# Side-chain variants of a minibinder against a histidine triad domain protein

The binder covered a surface made mostly of loops on its target, a histidine triad domain protein from the Terrabacteria group. A largely hydrophobic patch ran from an N-terminal helix into the following loop, and the site extended over a histidine-bearing loop and another loop nearer the C-terminus. All structures and binding outcomes here were computed, not measured.

Target sequence: MDDCIFCKLAQGAIPTDMVYQNEQAAAFKDAHPLAPVHVLVVPKTHHENILDGVDGQLLAGMLDCVEHVVDTCGVRESGFRIVANTGDDAGQTVHHLHWHILGGHRLSDTLA

Starting binder sequence: RYKRAEIIVDGVIYTTVDVERKKNYMKVSFRNSDGNYVDAIRKKDGEIRIIEWRPGEIVRLYSEEKYRELYDRVREVFREQ

Predicted structure:
Amino acid sequence: MDDCIFCKLAQGAIPTDMVYQNEQAAAFKDAHPLAPVHVLVVPKTHHENILDGVDGQLLAGMLDCVEHVVDTCGVRESGFRIVANTGDDAGQTVHHLHWHILGGHRLSDTLA
Amino acid sequence: RYKRAEIIVDGVIYTTVDVERKKNYMKVSFRNSDGNYVDAIRKKDGEIRIIEWRPGEIVRLYSEEKYRELYDRVREVFREQ
């Protein structure tokens, strides 16, 4: 918990380019983006993945972040992709739930 | 503009690719030949955090206890900027 980078980022202990936050989650820009819009939506409480103690209140908070991000970043109409990576085969390296929001240009058609 | 510097993390060389100067923090970004990044962030109070990023994924927060030489080197890099 105290060593978790995403906990620190979501709670503001490490500075980042914050787009929006609420009581449940924070949305901040990826430091080295893969698309013109690349924002991470991260719970302020520690959950290893989407199956780790995630309840409806947390999901509603994360969805609220998505809605504000797509409006602020201008991708509601053009389109965006949400990705949640879980486990080694999905490339998860930090075991704290985070959603990627990707958009702002034509995204690759490949899903895997 | 920034001055080019090198750091070594676990035997891997990273070189400066960007410096951000904000009111409440300064960040130096380093990149290695494989396209991975190390970001060093100095907060207003002088506290430093060093974070490894792979494009689209955070990989590691480097603890000062285990990486004291890296932190000392990064402090030198900040002084040079």

The 81-residue binder met this surface with its β-strands. Its Y25, I41, K43, R49 and I51 lay over target I14 and P15, while its Y37, D39 and W53 gathered around target H32. Binder I58 and L61 reached the helix at target I5, and binder E57 sat against target T93. Each variant was made from the best design up to that point, called the reference, and compared with it.

## Y25->L

Binder Y25, on strand 3, rested against target P15. Predicted binding by the Y25->L variant trailed that of the reference, so tyrosine stayed. The variant could not be placed reliably on the target. Aromatic rings often stack well on proline, and leucine may have been a poor substitute for that flat face.

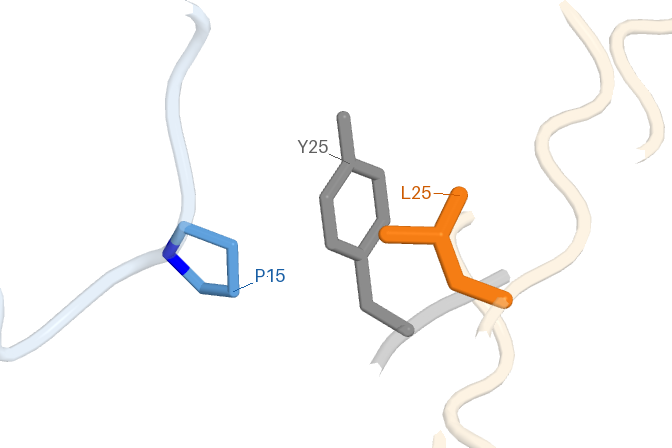
Y25->L beside target P15, with the old side chain in gray, the new one in orange and target residues in blue. Each close-up shows one of several predicted models, with close polar atoms joined by dashes; only those that persist from model to model count as bonds in the text.

## P55->Y

Binder P55 sat in a loop and only grazed target H32 and L34. In the model, P55->Y destabilized the complex, and it was not carried forward. No dependable binding geometry emerged, leaving no contacts to explain the loss.

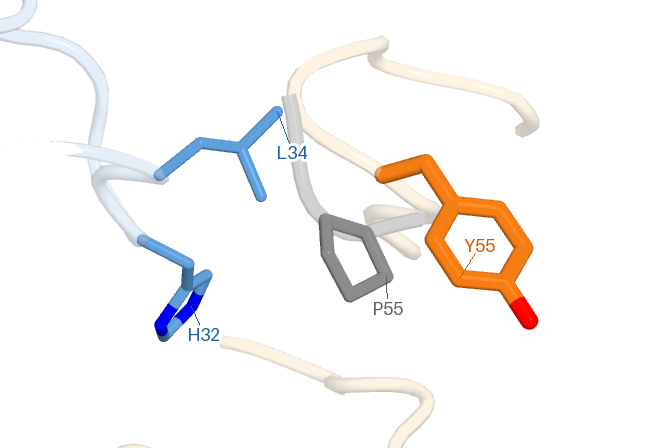
P55->Y with target H32 and L34.

## K43->M and R49->F

Binder K43, on strand 4, hydrogen-bonded to the backbone of target A13 and leaned on P15, while binder R49, on strand 5, lay against target I14. Introduced together, K43->M and R49->F were a predicted improvement for binding, and this variant became the reference.

M43 gave up the hydrogen bond but stayed on target P15, and F49 covered target I14. Elsewhere, binder E57 exchanged its hydrogen bonds to target T93 for one to H100. Nonpolar side chains probably suited this isoleucine-proline patch better than charged ones, although the gain could not be divided between the two mutations.

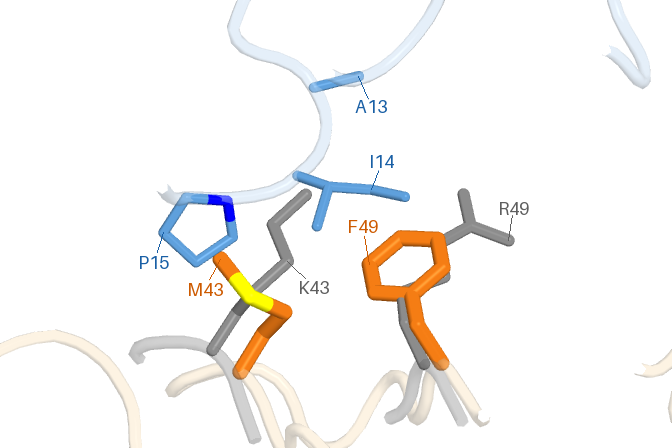
K43->M and R49->F with target A13, I14 and P15.

## E57->R

Binder E57, on strand 6, now hydrogen-bonded to target H98 and H100. Computed binding by the E57->R variant surpassed that of the reference, and the mutation was kept.

Arginine took different partners, donating a hydrogen bond to the backbone of target G91 and lying along G91 and T93. Binder G56 gained a main-chain hydrogen bond with target H32, while binder I51 and I58 lost touch with target I14 and V94, respectively. A long side chain ending in donors seemed well suited to an accessible loop carbonyl.

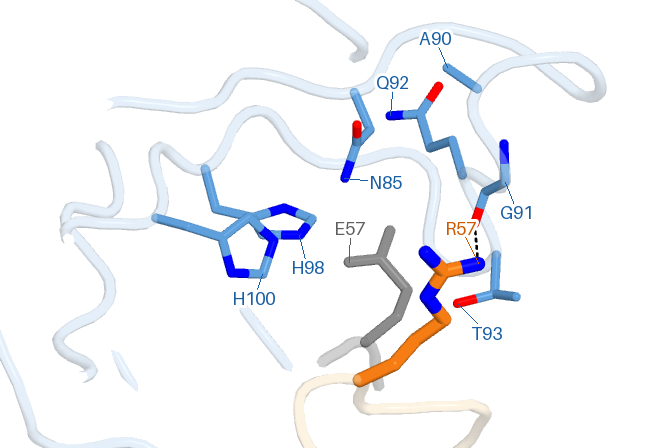
E57->R among target residues including G91, T93, H98 and H100.

## Y37->R

Binder Y37, on strand 4, lay against target H32. Y37->R was predicted to destabilize the complex and was set aside. The arginine bonded to the backbone of target A31 instead. Binder D39 and W53 also lost their contacts with target H32, and new ones from binder G35 and P55 apparently did not make up for the disrupted cluster.

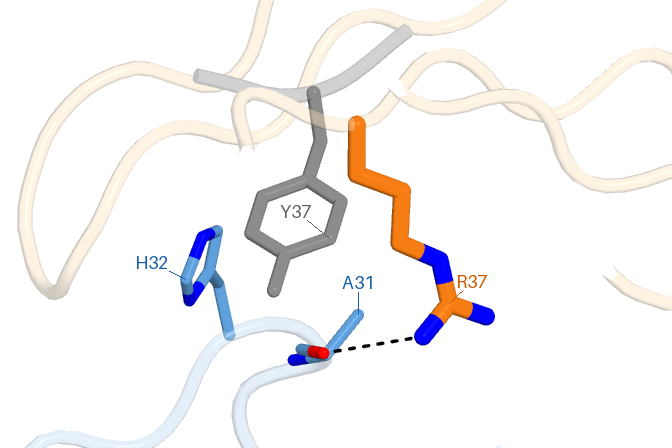
Y37->R with target A31 and H32.

## G56->S and V59->H

In the binder's loop, G56 shared a backbone hydrogen bond with target H32, and binder V59, on strand 6, brushed target T93 and V94. Together, G56->S and V59->H were a large setback for predicted binding, and neither was retained. The model found no trustworthy placement for this variant. The loop may have needed glycine's conformational freedom, or histidine may have fitted poorly, but the two effects could not be separated.

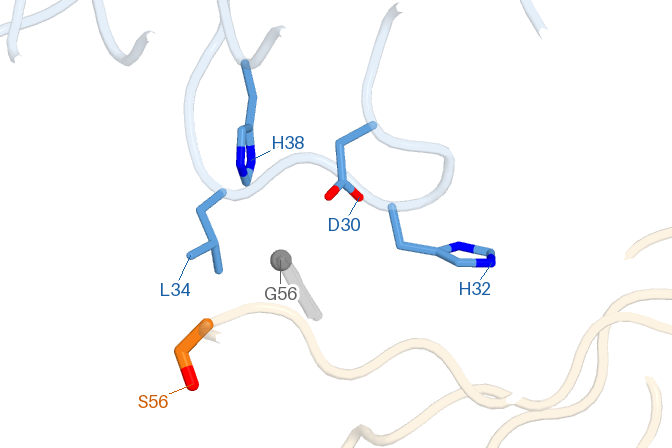
G56->S with target D30, H32, L34 and H38.

## I41->M

Binder I41, on strand 4, contacted target P15. Modelled binding by the I41->M variant fell short of the reference, which kept its isoleucine. Methionine reached target I14 as well as P15, so the contacts alone did not explain the result. Possibly the stiffer, β-branched isoleucine supported the strand better.

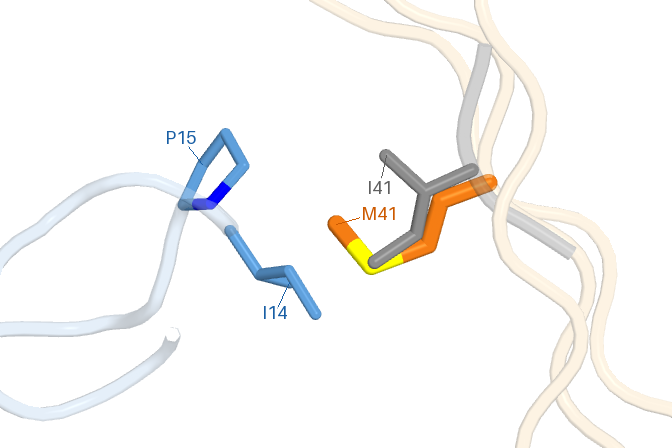
I41->M with target I14 and P15.

## R60->K

Binder R60, on strand 6, had no persistent contact with the target. R60->K left the predicted stability of the complex essentially unchanged, and the reference stood. Lysine did not engage the target either, consistent with a charge-preserving swap outside the interface.

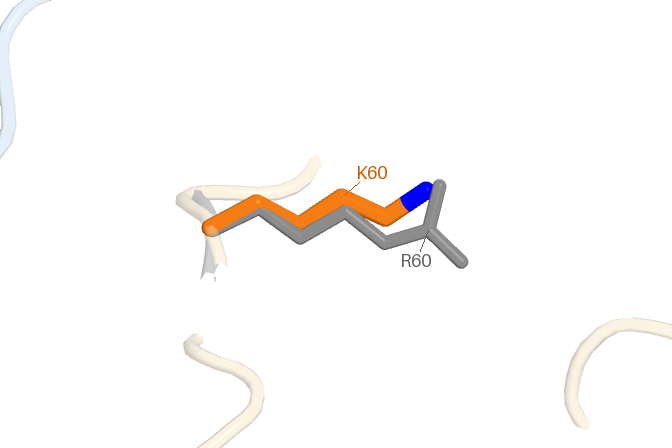
R60->K, with no target residue near enough to be drawn.

## R57->L

Binder R57 bonded to the backbone of target G91 and lay along G91 and T93. In this binder, R57->L was a setback for computed binding, so arginine remained. Leucine only skimmed those two residues, although binder I51 regained target I14. Like the earlier glutamate, leucine has no side-chain donor for a carbonyl, which may be why both ranked below arginine.

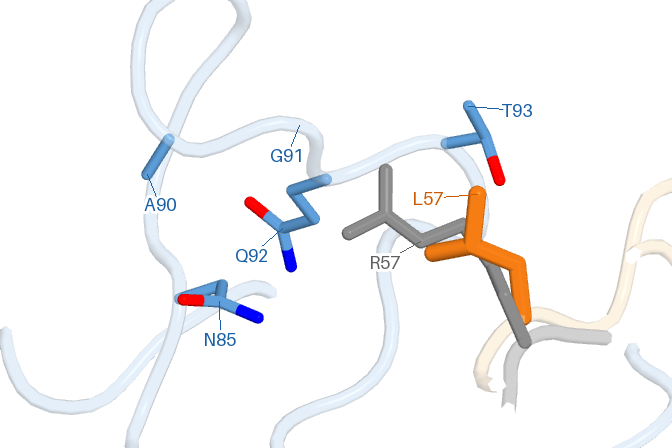
R57->L with target N85 and the stretch from A90 to T93.

## Y37->H

The ring of binder Y37 sat against target H32. Binding by the Y37->H variant was predicted to trail that of the reference, and the mutation was dropped. Histidine still touched target H32, while binder R57 slipped off target T93 and binder I58 picked up target V94. The smaller, more polar ring was presumably a poorer packing partner.

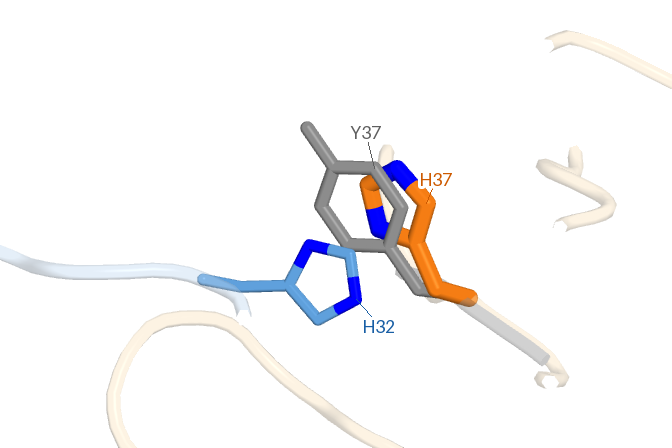
Y37->H beside target H32.

## Y37->F

Y37->F removed just the hydroxyl from the binder ring that contacted target H32. The modelled complex was about as stable as before, and the reference kept tyrosine. Phenylalanine preserved the contact with no changes elsewhere, suggesting that the six-membered ring did the work and the hydroxyl added little.

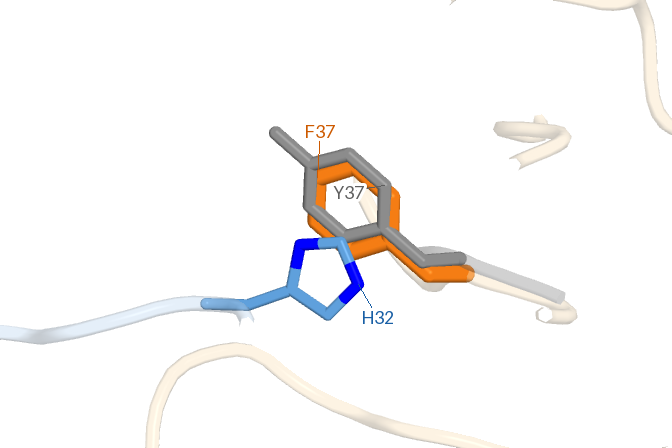
Y37->F beside target H32.

## D39->S and P55->V

Binder D39, on strand 4, both touched and hydrogen-bonded to target H32, while binder P55 made glancing contact with target H32 and L34. The combination of D39->S and P55->V was a predicted setback and was not adopted.

Serine made no lasting contact, valine settled against target L34, and binder W53 lost its packing against target D30. Losing the aspartate-histidine bond was a plausible cause, but no variant tested it alone.

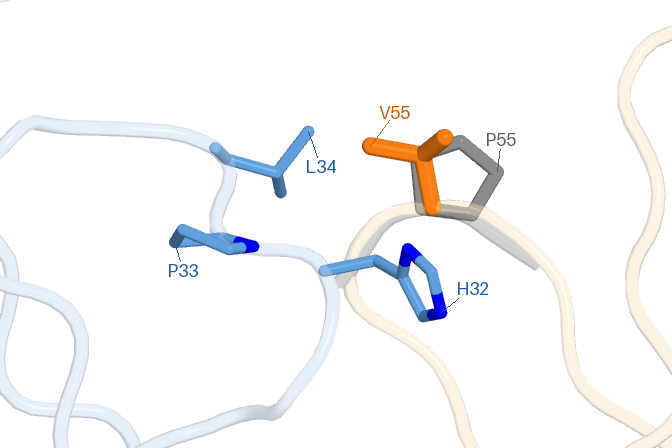
P55->V with target H32, P33 and L34.

## F49->Q

Binder F49 covered target I14. Computed binding by the F49->Q variant lagged behind the reference, so phenylalanine was retained. Glutamine still reached target I14, but a polar amide probably made a poorer cover for an aliphatic side chain. That agreed with the earlier paired mutation, in which phenylalanine had replaced arginine here.

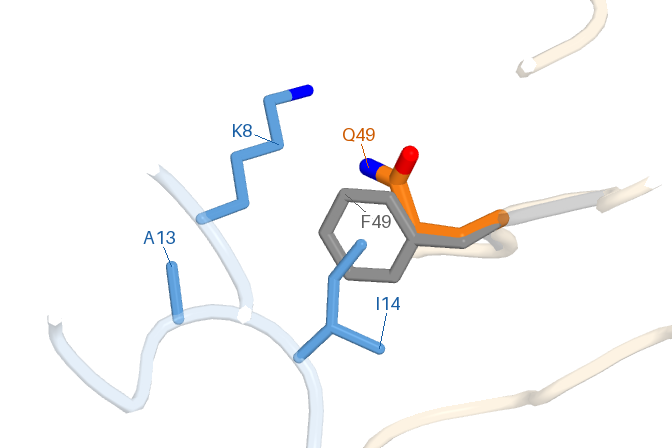
F49->Q with target K8, A13 and I14.

## Y37->T

Y37->T put a short, β-branched residue where the binder's tyrosine had met target H32. It strongly destabilized the predicted complex and was discarded. Threonine itself still touched the histidine, but binder D39 lost both its hydrogen bond and its packing there, and binder W53 came away from target D30. The large ring may therefore have helped to hold the neighbouring contacts in position.

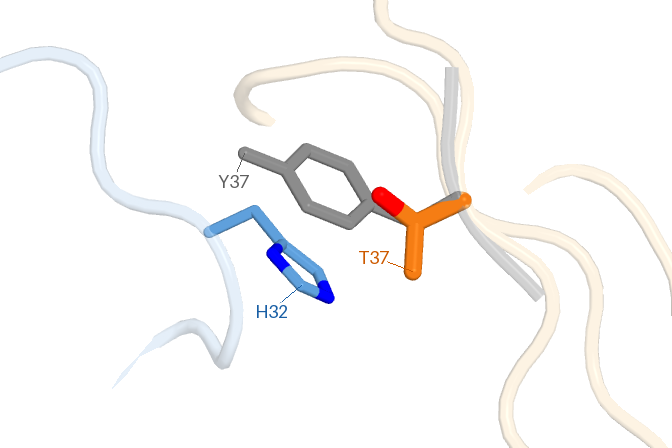
Y37->T beside target H32.

## Y25->R and Y37->I

Binder Y25 and Y37 rested on target P15 and H32, respectively. Introduced as a pair, Y25->R and Y37->I were a major setback for modelled binding, and both tyrosines stayed. No reliable arrangement of the complex was obtained. The loss fitted the earlier results of removing either ring, though the share due to each mutation was unknown.

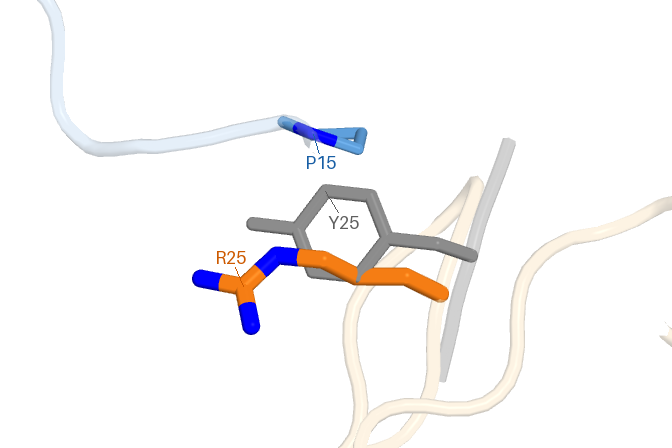
Y25->R beside target P15.

## P55->Y alongside M43, F49 and R57

Binder P55 still lay at the fringe of target H32 and L34, in a reference that now carried M43, F49 and R57. Predicted binding by this P55->Y variant surpassed that of the reference, which it replaced.

The tyrosine made only faint contact with target L34, and the clearer changes lay elsewhere. Binder I51 regained target I14, and binder V59 settled onto target T93. Meanwhile, binder G56 lost its backbone bond to target H32, and target T93 lost its packing with binder R57 and its bond to the backbone of binder I58. These exchanges offered no simple explanation. Since the same mutation had ranked worse in the starting design, its effect probably depended on how the intervening mutations had seated the loop.

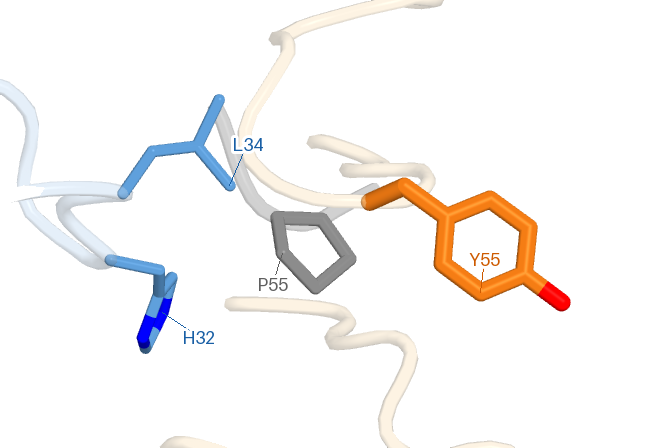
P55->Y with target H32 and L34.

## V59->I

Binder V59 now rested on target T93. V59->I was computed to destabilize the complex severely, and valine was kept.

Isoleucine maintained that contact, and binder R57 and I58 gained contacts along the target loop at G91, T93 and V94. However, binder I51 lost target I14, binder L61 lost target I5, and binder W53 lost a hydrogen bond to target D30. The extra carbon may have tilted the sheet toward one loop at the expense of the rest of the site.

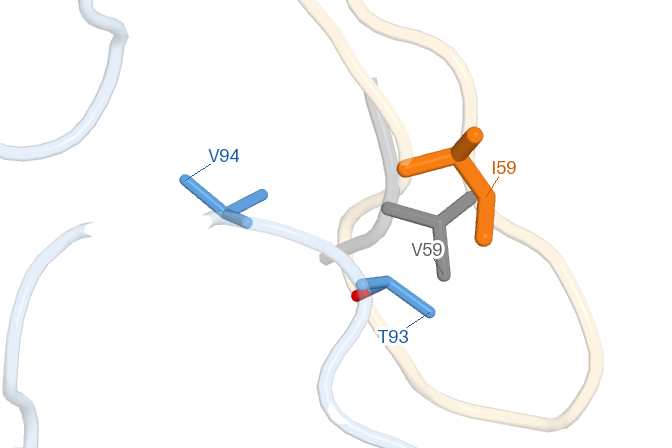
V59->I with target T93 and V94.

## The design with K43->M, R49->F, P55->Y and E57->R

The best design overall carried these four mutations, and its predicted binding was far better than that of the start. Its interface was modelled with confidence.

Final binder sequence: RYKRAEIIVDGVIYTTVDVERKKNYMKVSFRNSDGNYVDAIRMKDGEIFIIEWRYGRIVRLYSEEKYRELYDRVREVFREQ

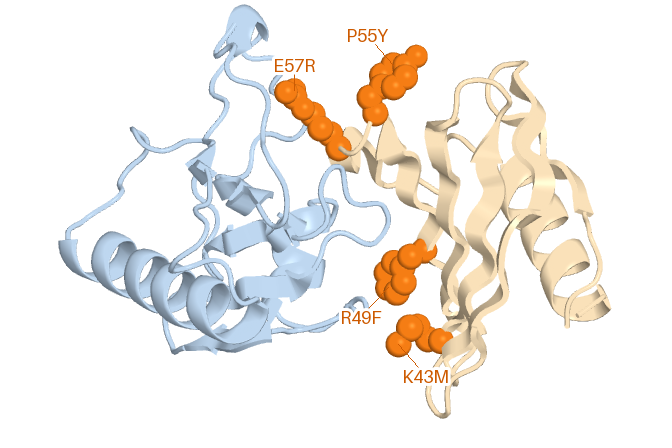
The whole final complex, with the target in pale blue, the binder in pale orange and side chains that differ from the start as orange spheres.

## What the predictions favored on this target

Over target I14 and P15, the predictions favored a largely nonpolar cover of binder Y25, I41, M43, F49 and I51. Leucine at binder position 25, methionine at 41 and glutamine at 49 each ranked lower, so shape appeared to matter as well as hydrophobicity. Binder I51, I58 and L61 extended the cover onto target I5, F6 and K8, although those binder positions were never varied.

At target H32, the preference was for tyrosine or phenylalanine at binder position 37, over histidine, arginine and especially threonine. Binder D39 supplied a hydrogen bond to that histidine, and binder W53 spanned target D30 to H32. Near target G91 and T93, the models favored arginine at binder position 57, a long donor able to reach the backbone, and valine at 59, where even isoleucine was costly.

Tyrosine at binder position 55 was favored only with M43, F49 and R57 present, and G56 had no tested replacement in isolation. Overall, the predictions argued against removing the aromatic rings facing target P15 and H32, putting polar groups over target I14, or adding bulk at binder position 59.